# Designing a minibinder for a bacterial short-chain dehydrogenase

The target is a bacterial short-chain dehydrogenase, or possibly one domain of it.

Target sequence: MAATLHGHGLVVADGALGRAMARLLLDQAPALAVTITGRTPNPAPDTRRLLQQAPDRLAYSVLDLCRDEQLAELGTHLDRLDRPLRLVFNASGWLHGPARYQTPEKRLAALQRSALRQSFAVNAWGPVLLAQAVEPVLKRSGQAWFASLSARVGSIGDNHLGGWYSYRAAKAAQNQLLKTVALEWRRTMPGVCVACLHPGTTDSPLSKPFQARVPPARLFTPDFSAAALLGVLLGLTPQDSGGFWAWDGQPVPW

The binder is a 66-residue miniprotein with two helices.

Starting binder: MDELLKEVEKLREKVFKAFLKALKEGDKEAMKKAFRAYDILNALVRKLKKEKEKEEEEEEEEEEED

Predicted starting complex, target first:
């Protein structure tokens, strides 16, 4: 039940879905203080507007998941807060960029080492290194959720279309890494639930170039995706830790 | 077409607010019902937007033929 959440929530990445999740937590959980992160020292305009709407409950921190020093600084900061960390929601992701090699691969011949490196750094290594950074705080927090955005395209069992080599591989690697974290934490922090979440196709800059092929009922607003994912996440117990779930609550095959 | 689309979007928003209320209260059955209603309305919004785009394309093609 979202209304009973108290302590601190961390939303990593301030894109459309991250901002929607932060907004949702502020609305749904009045006793929760929230930190949203972004990669730049000054928040982007949309993030700044959100901060202005809730200055006493929403804070901004600089975090690039590819920078170890910033992960360490975040972990130290969170560890010093006199509040339990109840929820970590990693909304980071990278699918494409402006350079030619930063377009999702349609064929093997288009695969570039730089695209693999970029996708793995953000989509696979970032989430597990985030888990590492917040582990000390979670250990003293009792019940908590650690959720990271994955994608159905990262499912090996559901891979029928092919393509998108770097992204598919990186999301599958994230799933394995976070499953392994979940298994360890069942012994050391049994109150923490780890979840990989498929948000569906959410209307955002990440998905925009590829939306033409999305069935009409499957293109979601960021607010709807955030609400659906939060509903799934809060319905999970520590017994469910290490799962891969879609926005509708159904398990996604590995 | 514009007025119909606006009214359906308003209804979708009302259903989404009901979902949010159910989420806050932990009412799983209300969440399921609101989710299903939202899904239907979202599909309708997308279909109506597609039809609006098709009408605009047909109007542009007729102007070009003249």
């Amino acid at each position: 039940m979202a209304a009973t959440l108290h302590g601190h929530g961390l939303v990593v990445a301030d894109g459309a879905l991250g901002r929607a999740m932060a907004r949702l937590l502020l609305d749904q959980a009045p006793a929760l203080a929230v930190t949203i992160t972004g990669r730049t020292p000054n928040p982007a305009p949309d993030t700044r507007r959100l901060l202005q709407q809730a200055p006493d409950r929403l804070a901004y921190s600089v975090l690039d998941l590819c920078r170890d020093e910033q992960l360490a600084e975040l972990g130290t900061h969170l560890d010093r807060l006199d509040r339990p960390l109840r929820l970590v929601f990693n909304a980071s992701g990278w699918l494409h960029g402006p350079a030619r090699y930063q377009t999702p691969e349609k064929r093997l011949a288009a695969l570039q080492r730089s695209a693999l490196r970029q996708s793995f750094a953000v989509n696979a290594w970032g989430p597990v290194l985030l888990a590492q950074a917040v582990e000390p705080v979670l250990k003293r927090s009792g019940q908590a959720w650690f959720a990271s955005l994955s994608a159905r395209v990262g499912s090996i069992g559901d891979n029928h279309l092919g393509g998108w080599y770097s992204y598919r591989a990186a999301k599958a690697a994230q799933n394995q890494l976070l499953k392994t974290v979940a298994l360890e934490w069942r012994r050391t922090m049994p109150g923490v639930c780890v979840a990989c979440l498929h948000p569906g196709t959410t209307d955002s800059p990440l998905s925009k170039p590829f939306q033409a092929r999305v069935p009409p009922a499957r293109l979601f607003t960021p607010d709807f995706s955030a609400a659906a994912l939060l509903g799934v996440l809060l319905g999970l117990t520590p017994q469910d830790s290490g799962g891969f779930w879609a926005w509708d609550g159904q398990p996604v095959p590995w | 077409m514009d007025e119909l689309l606006k009214e359906v979007e308003k209804l979708r928003e009302k259903v989404f607010k009901a979902f949010l209320k159910a989420l806050k209260e932990g009412d799983k059955e209300a969440m399921k019902k609101a989710f299903r209603a939202y899904d239907i309305l979202n599909a309708l919004v997308r279909k109506l937007k597609k039809e609006k785009e098709k009408e605009e394309e047909e109007e542009e093609e007729e102007e070009e033929e003249d």

The site combines a helical surface of the target, including L24, Q28, F224, A227, A228, L230 and G231, with the nearby P216 and A217 and loop residues such as L219 and W247. Initially, the binder's first helix presents F16, F19 and L23 to this site, and its second presents M31, F35, Y38, N42, A43 and R46.

All structures and outcomes here are computed, and none has been measured. Each round mutates the reference, meaning the best binder so far, and is judged against it.

## Round 1: F35M

What happens when methionine replaces F35 in the binder's second helix?

Result: F35M is predicted to be beneficial and enters the reference. The phenylalanine rests against target F224 and W247, whereas methionine keeps W247 and reaches A228 and D248. A flexible, nonpolar chain may follow this surface better than a rigid ring.

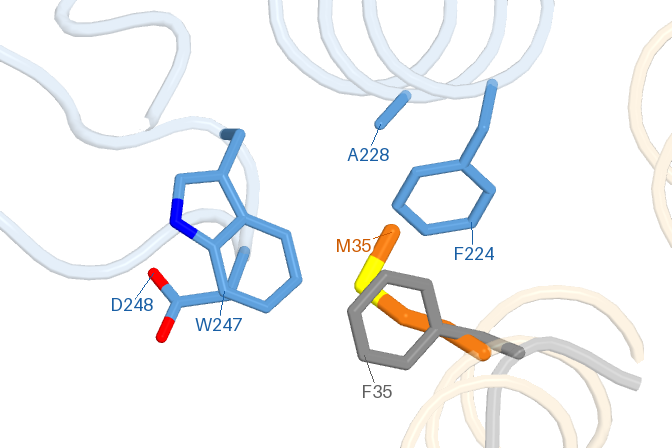
F35M near target F224, A228, W247 and D248, with the old side chain gray, the new one orange and target residues blue. Here and below, any dashes link polar atoms that lie close in one sampled model; the description keeps to bonds found in a majority of the models.

## Round 2: K28Y and A43Y

How does the binder fare with tyrosines at positions 28 and 43 of its second helix?

Result: The pair is predicted to be deleterious and is dropped. K28 only grazes target M1 and G235, while Y28 settles against G235. Y43 touches target A217 just as alanine does, and binder K24 loses target A3. The added bulk seems to gain little, but neither mutation can be blamed individually.

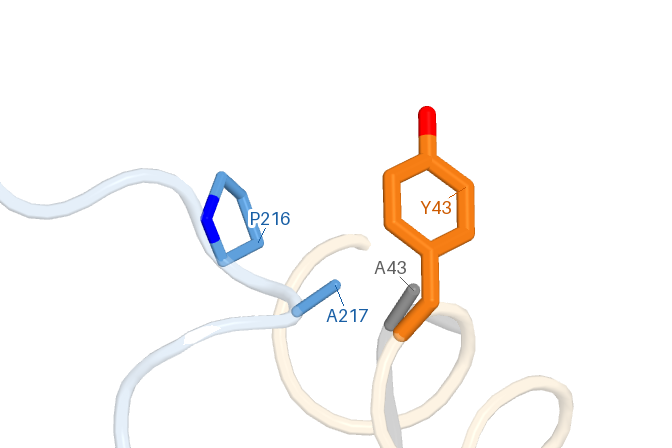
A43Y beside target P216 and A217.

## Round 3: L23P and A43S

What follows from proline in the first helix and serine in the second?

Result: The predicted effect is strongly deleterious, so the reference stands. Binder L23 normally nestles among target L24, Q28 and L230, and A43 meets A217, but the variant cannot be placed reliably. Proline may disrupt the helix and serine adds polarity at a nonpolar contact; their effects are not separated here.

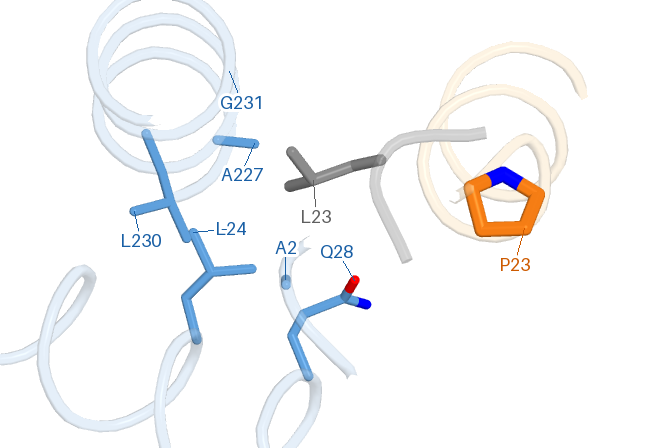
L23P laid onto the reference pose, with target A2, L24, Q28, A227, L230 and G231.

## Round 4: L20F and Y38R

What do a ring at position 20 and a positive charge at 38 do?

Result: Together they are predicted to be strongly deleterious, and both are discarded. In the reference, L20 of the first helix brushes target L24, Q28 and A227, while Y38 of the second lies against F224. The variant has no dependable binding position. Crowding at 20, loss of aromatic contact at 38, or both could be responsible.

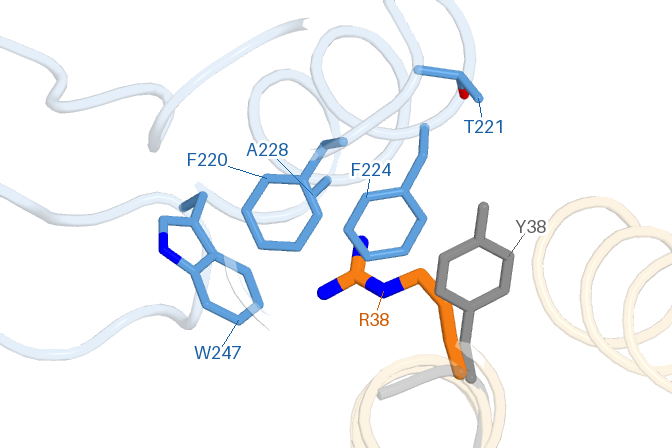
Y38R laid onto the reference pose, near target F220, T221, F224, A228 and W247.

## Round 5: M31E

How does glutamate compare with methionine at position 31 of the second helix?

Result: M31E is predicted to be strongly deleterious and is not kept. Methionine covers target G231, where the absence of a side chain allows a close approach. With glutamate, the arrangement of the complex becomes uncertain, plausibly because a charge is costly to bury there.

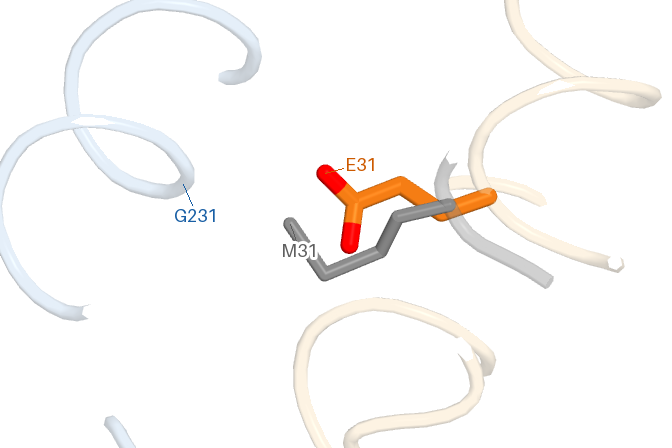
M31E next to target G231.

## Round 6: F19S

What is the effect of serine in place of F19 in the first helix?

Result: A strongly deleterious effect is predicted, and F19 stays. Its ring lies over target A227 and A228, whereas the serine variant finds no convincing placement. These small alanines probably need a large nonpolar partner to fill the space above them.

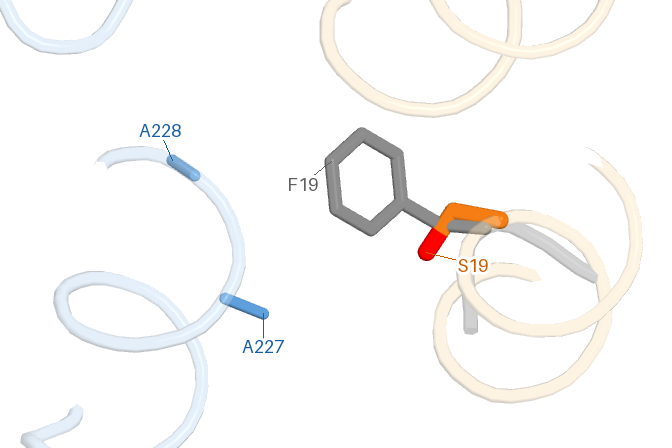
F19S laid onto the reference pose, beside target A227 and A228.

## Round 7: R46Y

What happens when tyrosine replaces R46 in the second helix?

Result: This mutation is predicted to be beneficial and joins M35 in the reference. Arginine hydrogen-bonds to the backbone of target V214 and P216 and leans on P216 and L219. Tyrosine retains only the packing against P216. Aromatic rings often sit well on proline, but the contacts alone do not explain the gain.

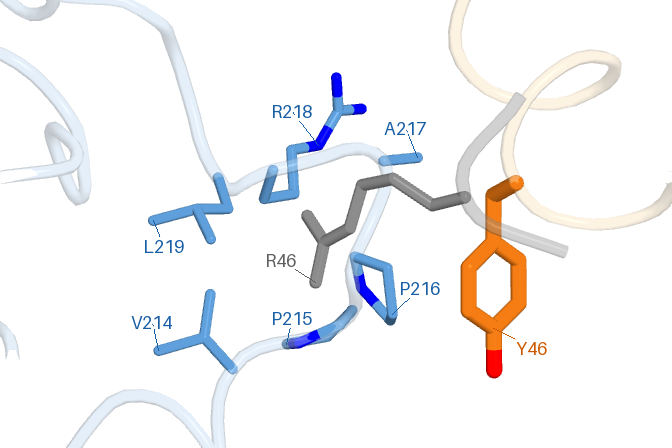
R46Y alongside target V214, P215, P216, A217, R218 and L219.

## Round 8: L23S

How does serine perform at position 23 of the first helix?

Result: L23S is predicted to be strongly deleterious, and leucine remains. Leucine contacts target L24, Q28 and L230, while the serine variant cannot be positioned with confidence. Since serine distorts helices far less than proline, this suggests that the nonpolar side chain itself matters.

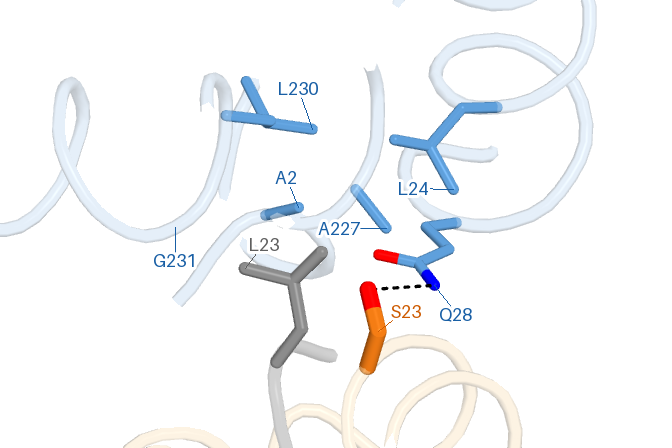
L23S among target A2, L24, Q28, A227, L230 and G231.

## Round 9: Y38W and Y46N

What comes of tryptophan at 38 and asparagine at 46, both in the second helix?

Result: The combination is predicted to be beneficial, and both mutations carry forward. W38 keeps tyrosine's contact with target F224 and adds F220. Where Y46 simply rests on target P216, N46 fits against P216 and L219 and hydrogen-bonds to their backbone.

Binder A43 and K47 also gain P216, although L23 loses L230 and M35 loses A228. A broader ring suits an aromatic patch and a short amide suits exposed backbone, but the credit cannot be divided.

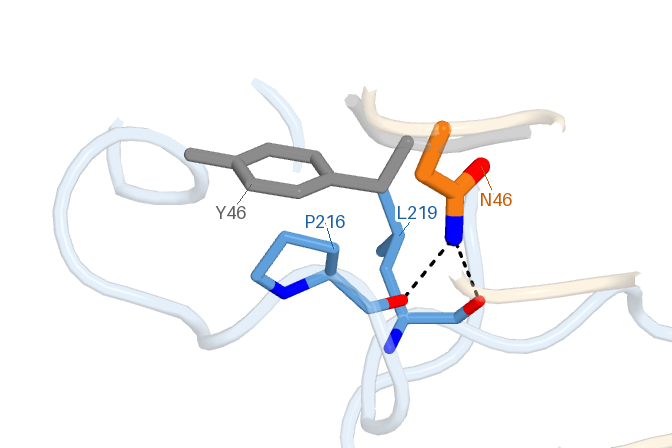
Y46N near target P216 and L219, with the old binder laid onto the new pose.

## Round 10: N46R

What happens if arginine returns to position 46, now with W38 present?

Result: The change is predicted to be strongly deleterious, so N46 stays. Asparagine's contacts with target P216 and L219 disappear, and binder A43 and K47 lose P216 too. Arginine forms a salt bridge with target D223 but lies close to the like-charged R23. These partners differ from those of the original R46, suggesting a shifted pose that the salt bridge does not repay.

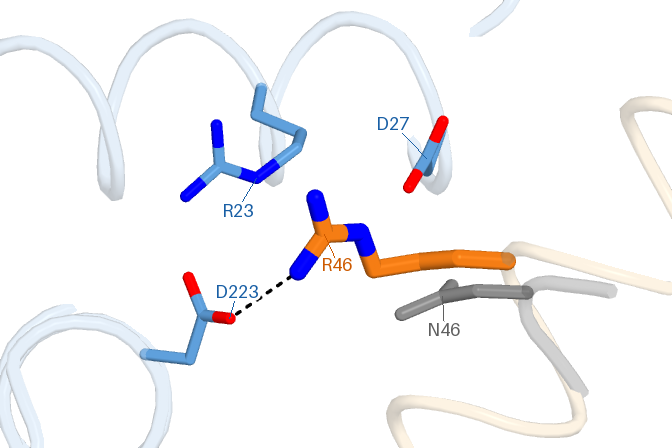
N46R near target R23, D27 and D223, with the old binder laid onto the new pose.

## Round 11: F19N and N42G

How do asparagine in the first helix and glycine in the second affect the design?

Result: This pair is predicted to be strongly deleterious and is set aside. In the reference, F19 covers target A227 and A228, and N42 hydrogen-bonds to the backbone of L219. No reliable complex emerges for the variant. Given round 6, losing F19 might suffice, so the importance of N42 remains unresolved.

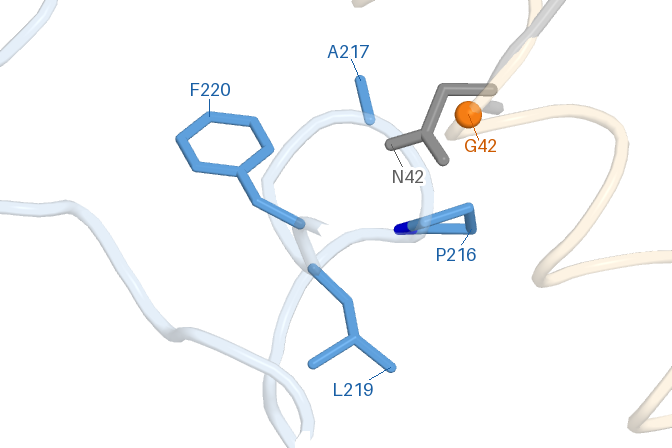
N42G laid onto the reference pose, near target P216, A217, L219 and F220.

## Round 12: D39N

What does exchanging an acid for an amide do at position 39 of the second helix?

Result: D39N is predicted to be beneficial and becomes part of the reference. Aspartate's salt bridge with target R218 gives way to asparagine resting against W247. Binder L23 regains L230 and M35 regains A228, while A43 loses P216. A neutral group may be easier to accommodate beside the aromatic patch, outweighing the lost charge pair.

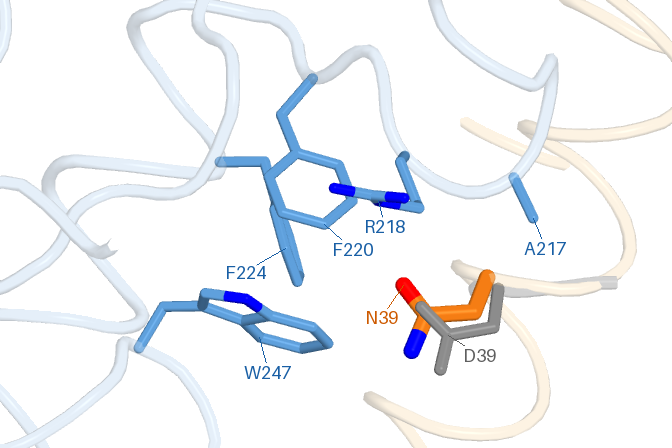
D39N with target A217, R218, F220, F224 and W247.

## Round 13: L23F

How does phenylalanine compare with leucine at position 23 of the first helix?

Result: Phenylalanine is predicted to be deleterious here, and leucine is retained. L23 meets target Q28, A227 and L230; F23 keeps Q28 and L230 but trades A227 for A2 and G231. Binder N46 gains packing with L219, yet F19 loses A228 and M35 loses A228 and D248. The larger ring may push its neighbours off the target.

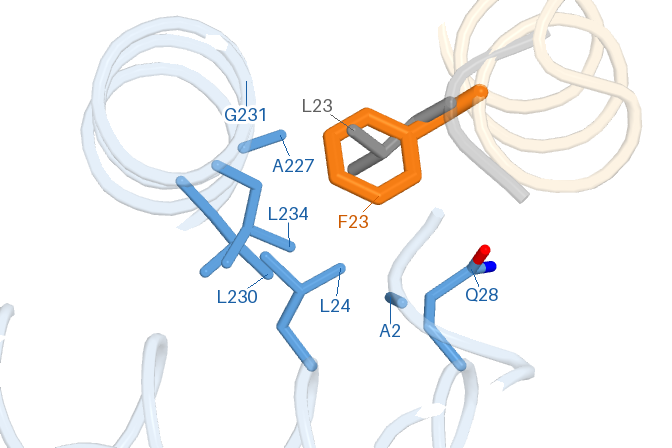
L23F among target A2, L24, Q28, A227, L230, G231 and L234.

## Round 14: L41Y

What is the effect of tyrosine at position 41 of the second helix?

Result: L41Y is predicted to be neutral, leaving the reference unchanged. Neither side chain makes lasting contact with the target, which probably explains the tolerance. Binder M35 loses target A228 without an evident overall cost.

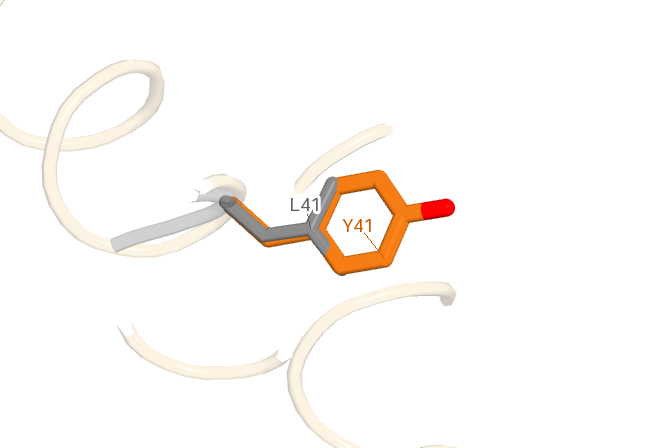
L41Y, with no target residue close enough to be drawn.

## Round 15: E60G

What happens when glycine replaces E60 in the acidic end of the second helix?

Result: The predicted effect is neutral, and E60 stays. Neither residue engages the target consistently. Glycine tends to loosen helices, but any loosening here is probably too remote to matter.

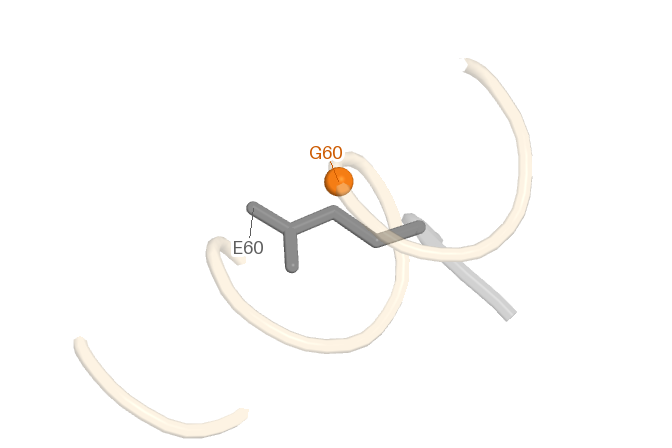
E60G, with no target residue near enough to be shown.

## Round 16: N46R

How does arginine at 46 fare now that the binder carries N39?

Result: N46R is again predicted to be strongly deleterious and is dropped. Asparagine's backbone hydrogen bonds to target P216 and L219 give way to a salt bridge with D223, while the arginine presses against the positive R23. Binder L23 also loses L230, and M35 loses D248. As in round 10, lost backbone bonds and charge repulsion are plausible causes.

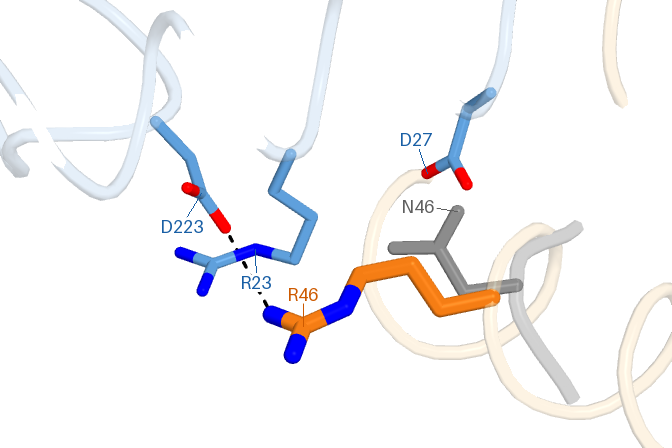
N46R beside target R23, D27 and D223, with the old binder laid onto the new pose.

## Round 17: K14A

What does alanine do in place of K14 in the first helix?

Result: K14A is predicted to be neutral and is not adopted. Position 14 has no persistent target partner with either residue. Target P216 gains contact with binder A43 and loses it with K47, apparently to little effect.

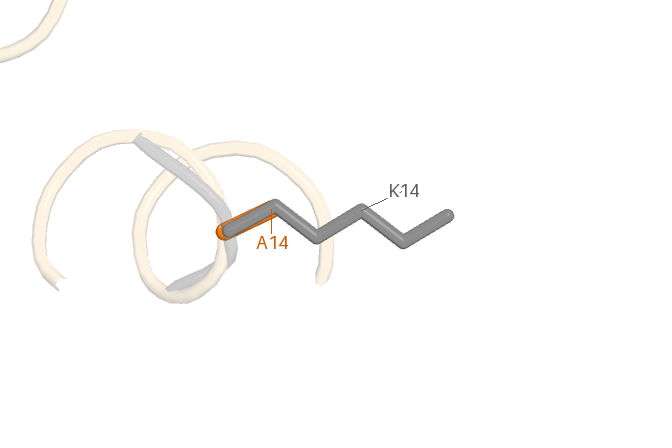
K14A, with no target residue within drawing range.

## The final design

The best design is the reference from round 12, carrying F35M, Y38W, D39N and R46N relative to the start. It is predicted to be far better than the starting binder, and its interface is modelled with confidence.

Final binder: MDELLKEVEKLREKVFKAFLKALKEGDKEAMKKAMRAWNILNALVNKLKKEKEKEEEEEEEEEEED

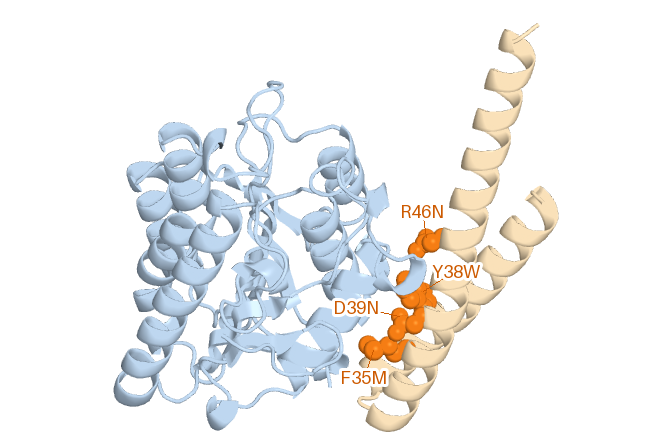
The final complex, with the target pale blue, the binder pale orange and the side chains that differ from the start as orange spheres.

## What this target wants from a binder

The predictions favor nonpolar coverage of the target's helical surface. That means a large hydrophobic residue such as F19 over A227 and A228, leucine at 23 against Q28, A227 and L230, and an uncharged chain such as M31 over G231. Binder F16 also covers target D223, F224 and A227, though its contribution is untested.

Around target F220, F224 and W247, the predictions favor flexible methionine at 35 and neutral asparagine at 39, with tryptophan at 38 supported only as part of a pair. Along the backbone of target P216 and L219, they favor a short amide at 46, with N42 supplying a neighbouring hydrogen bond.

They disfavor serine at 19 or 23, phenylalanine at 23, glutamate at 31 and, with W38 present, arginine at 46. A salt bridge alone is no guarantee of a better predicted design. Positions 14, 41 and 60 lack lasting target contacts and tolerate the substitutions tried, without predicted gain.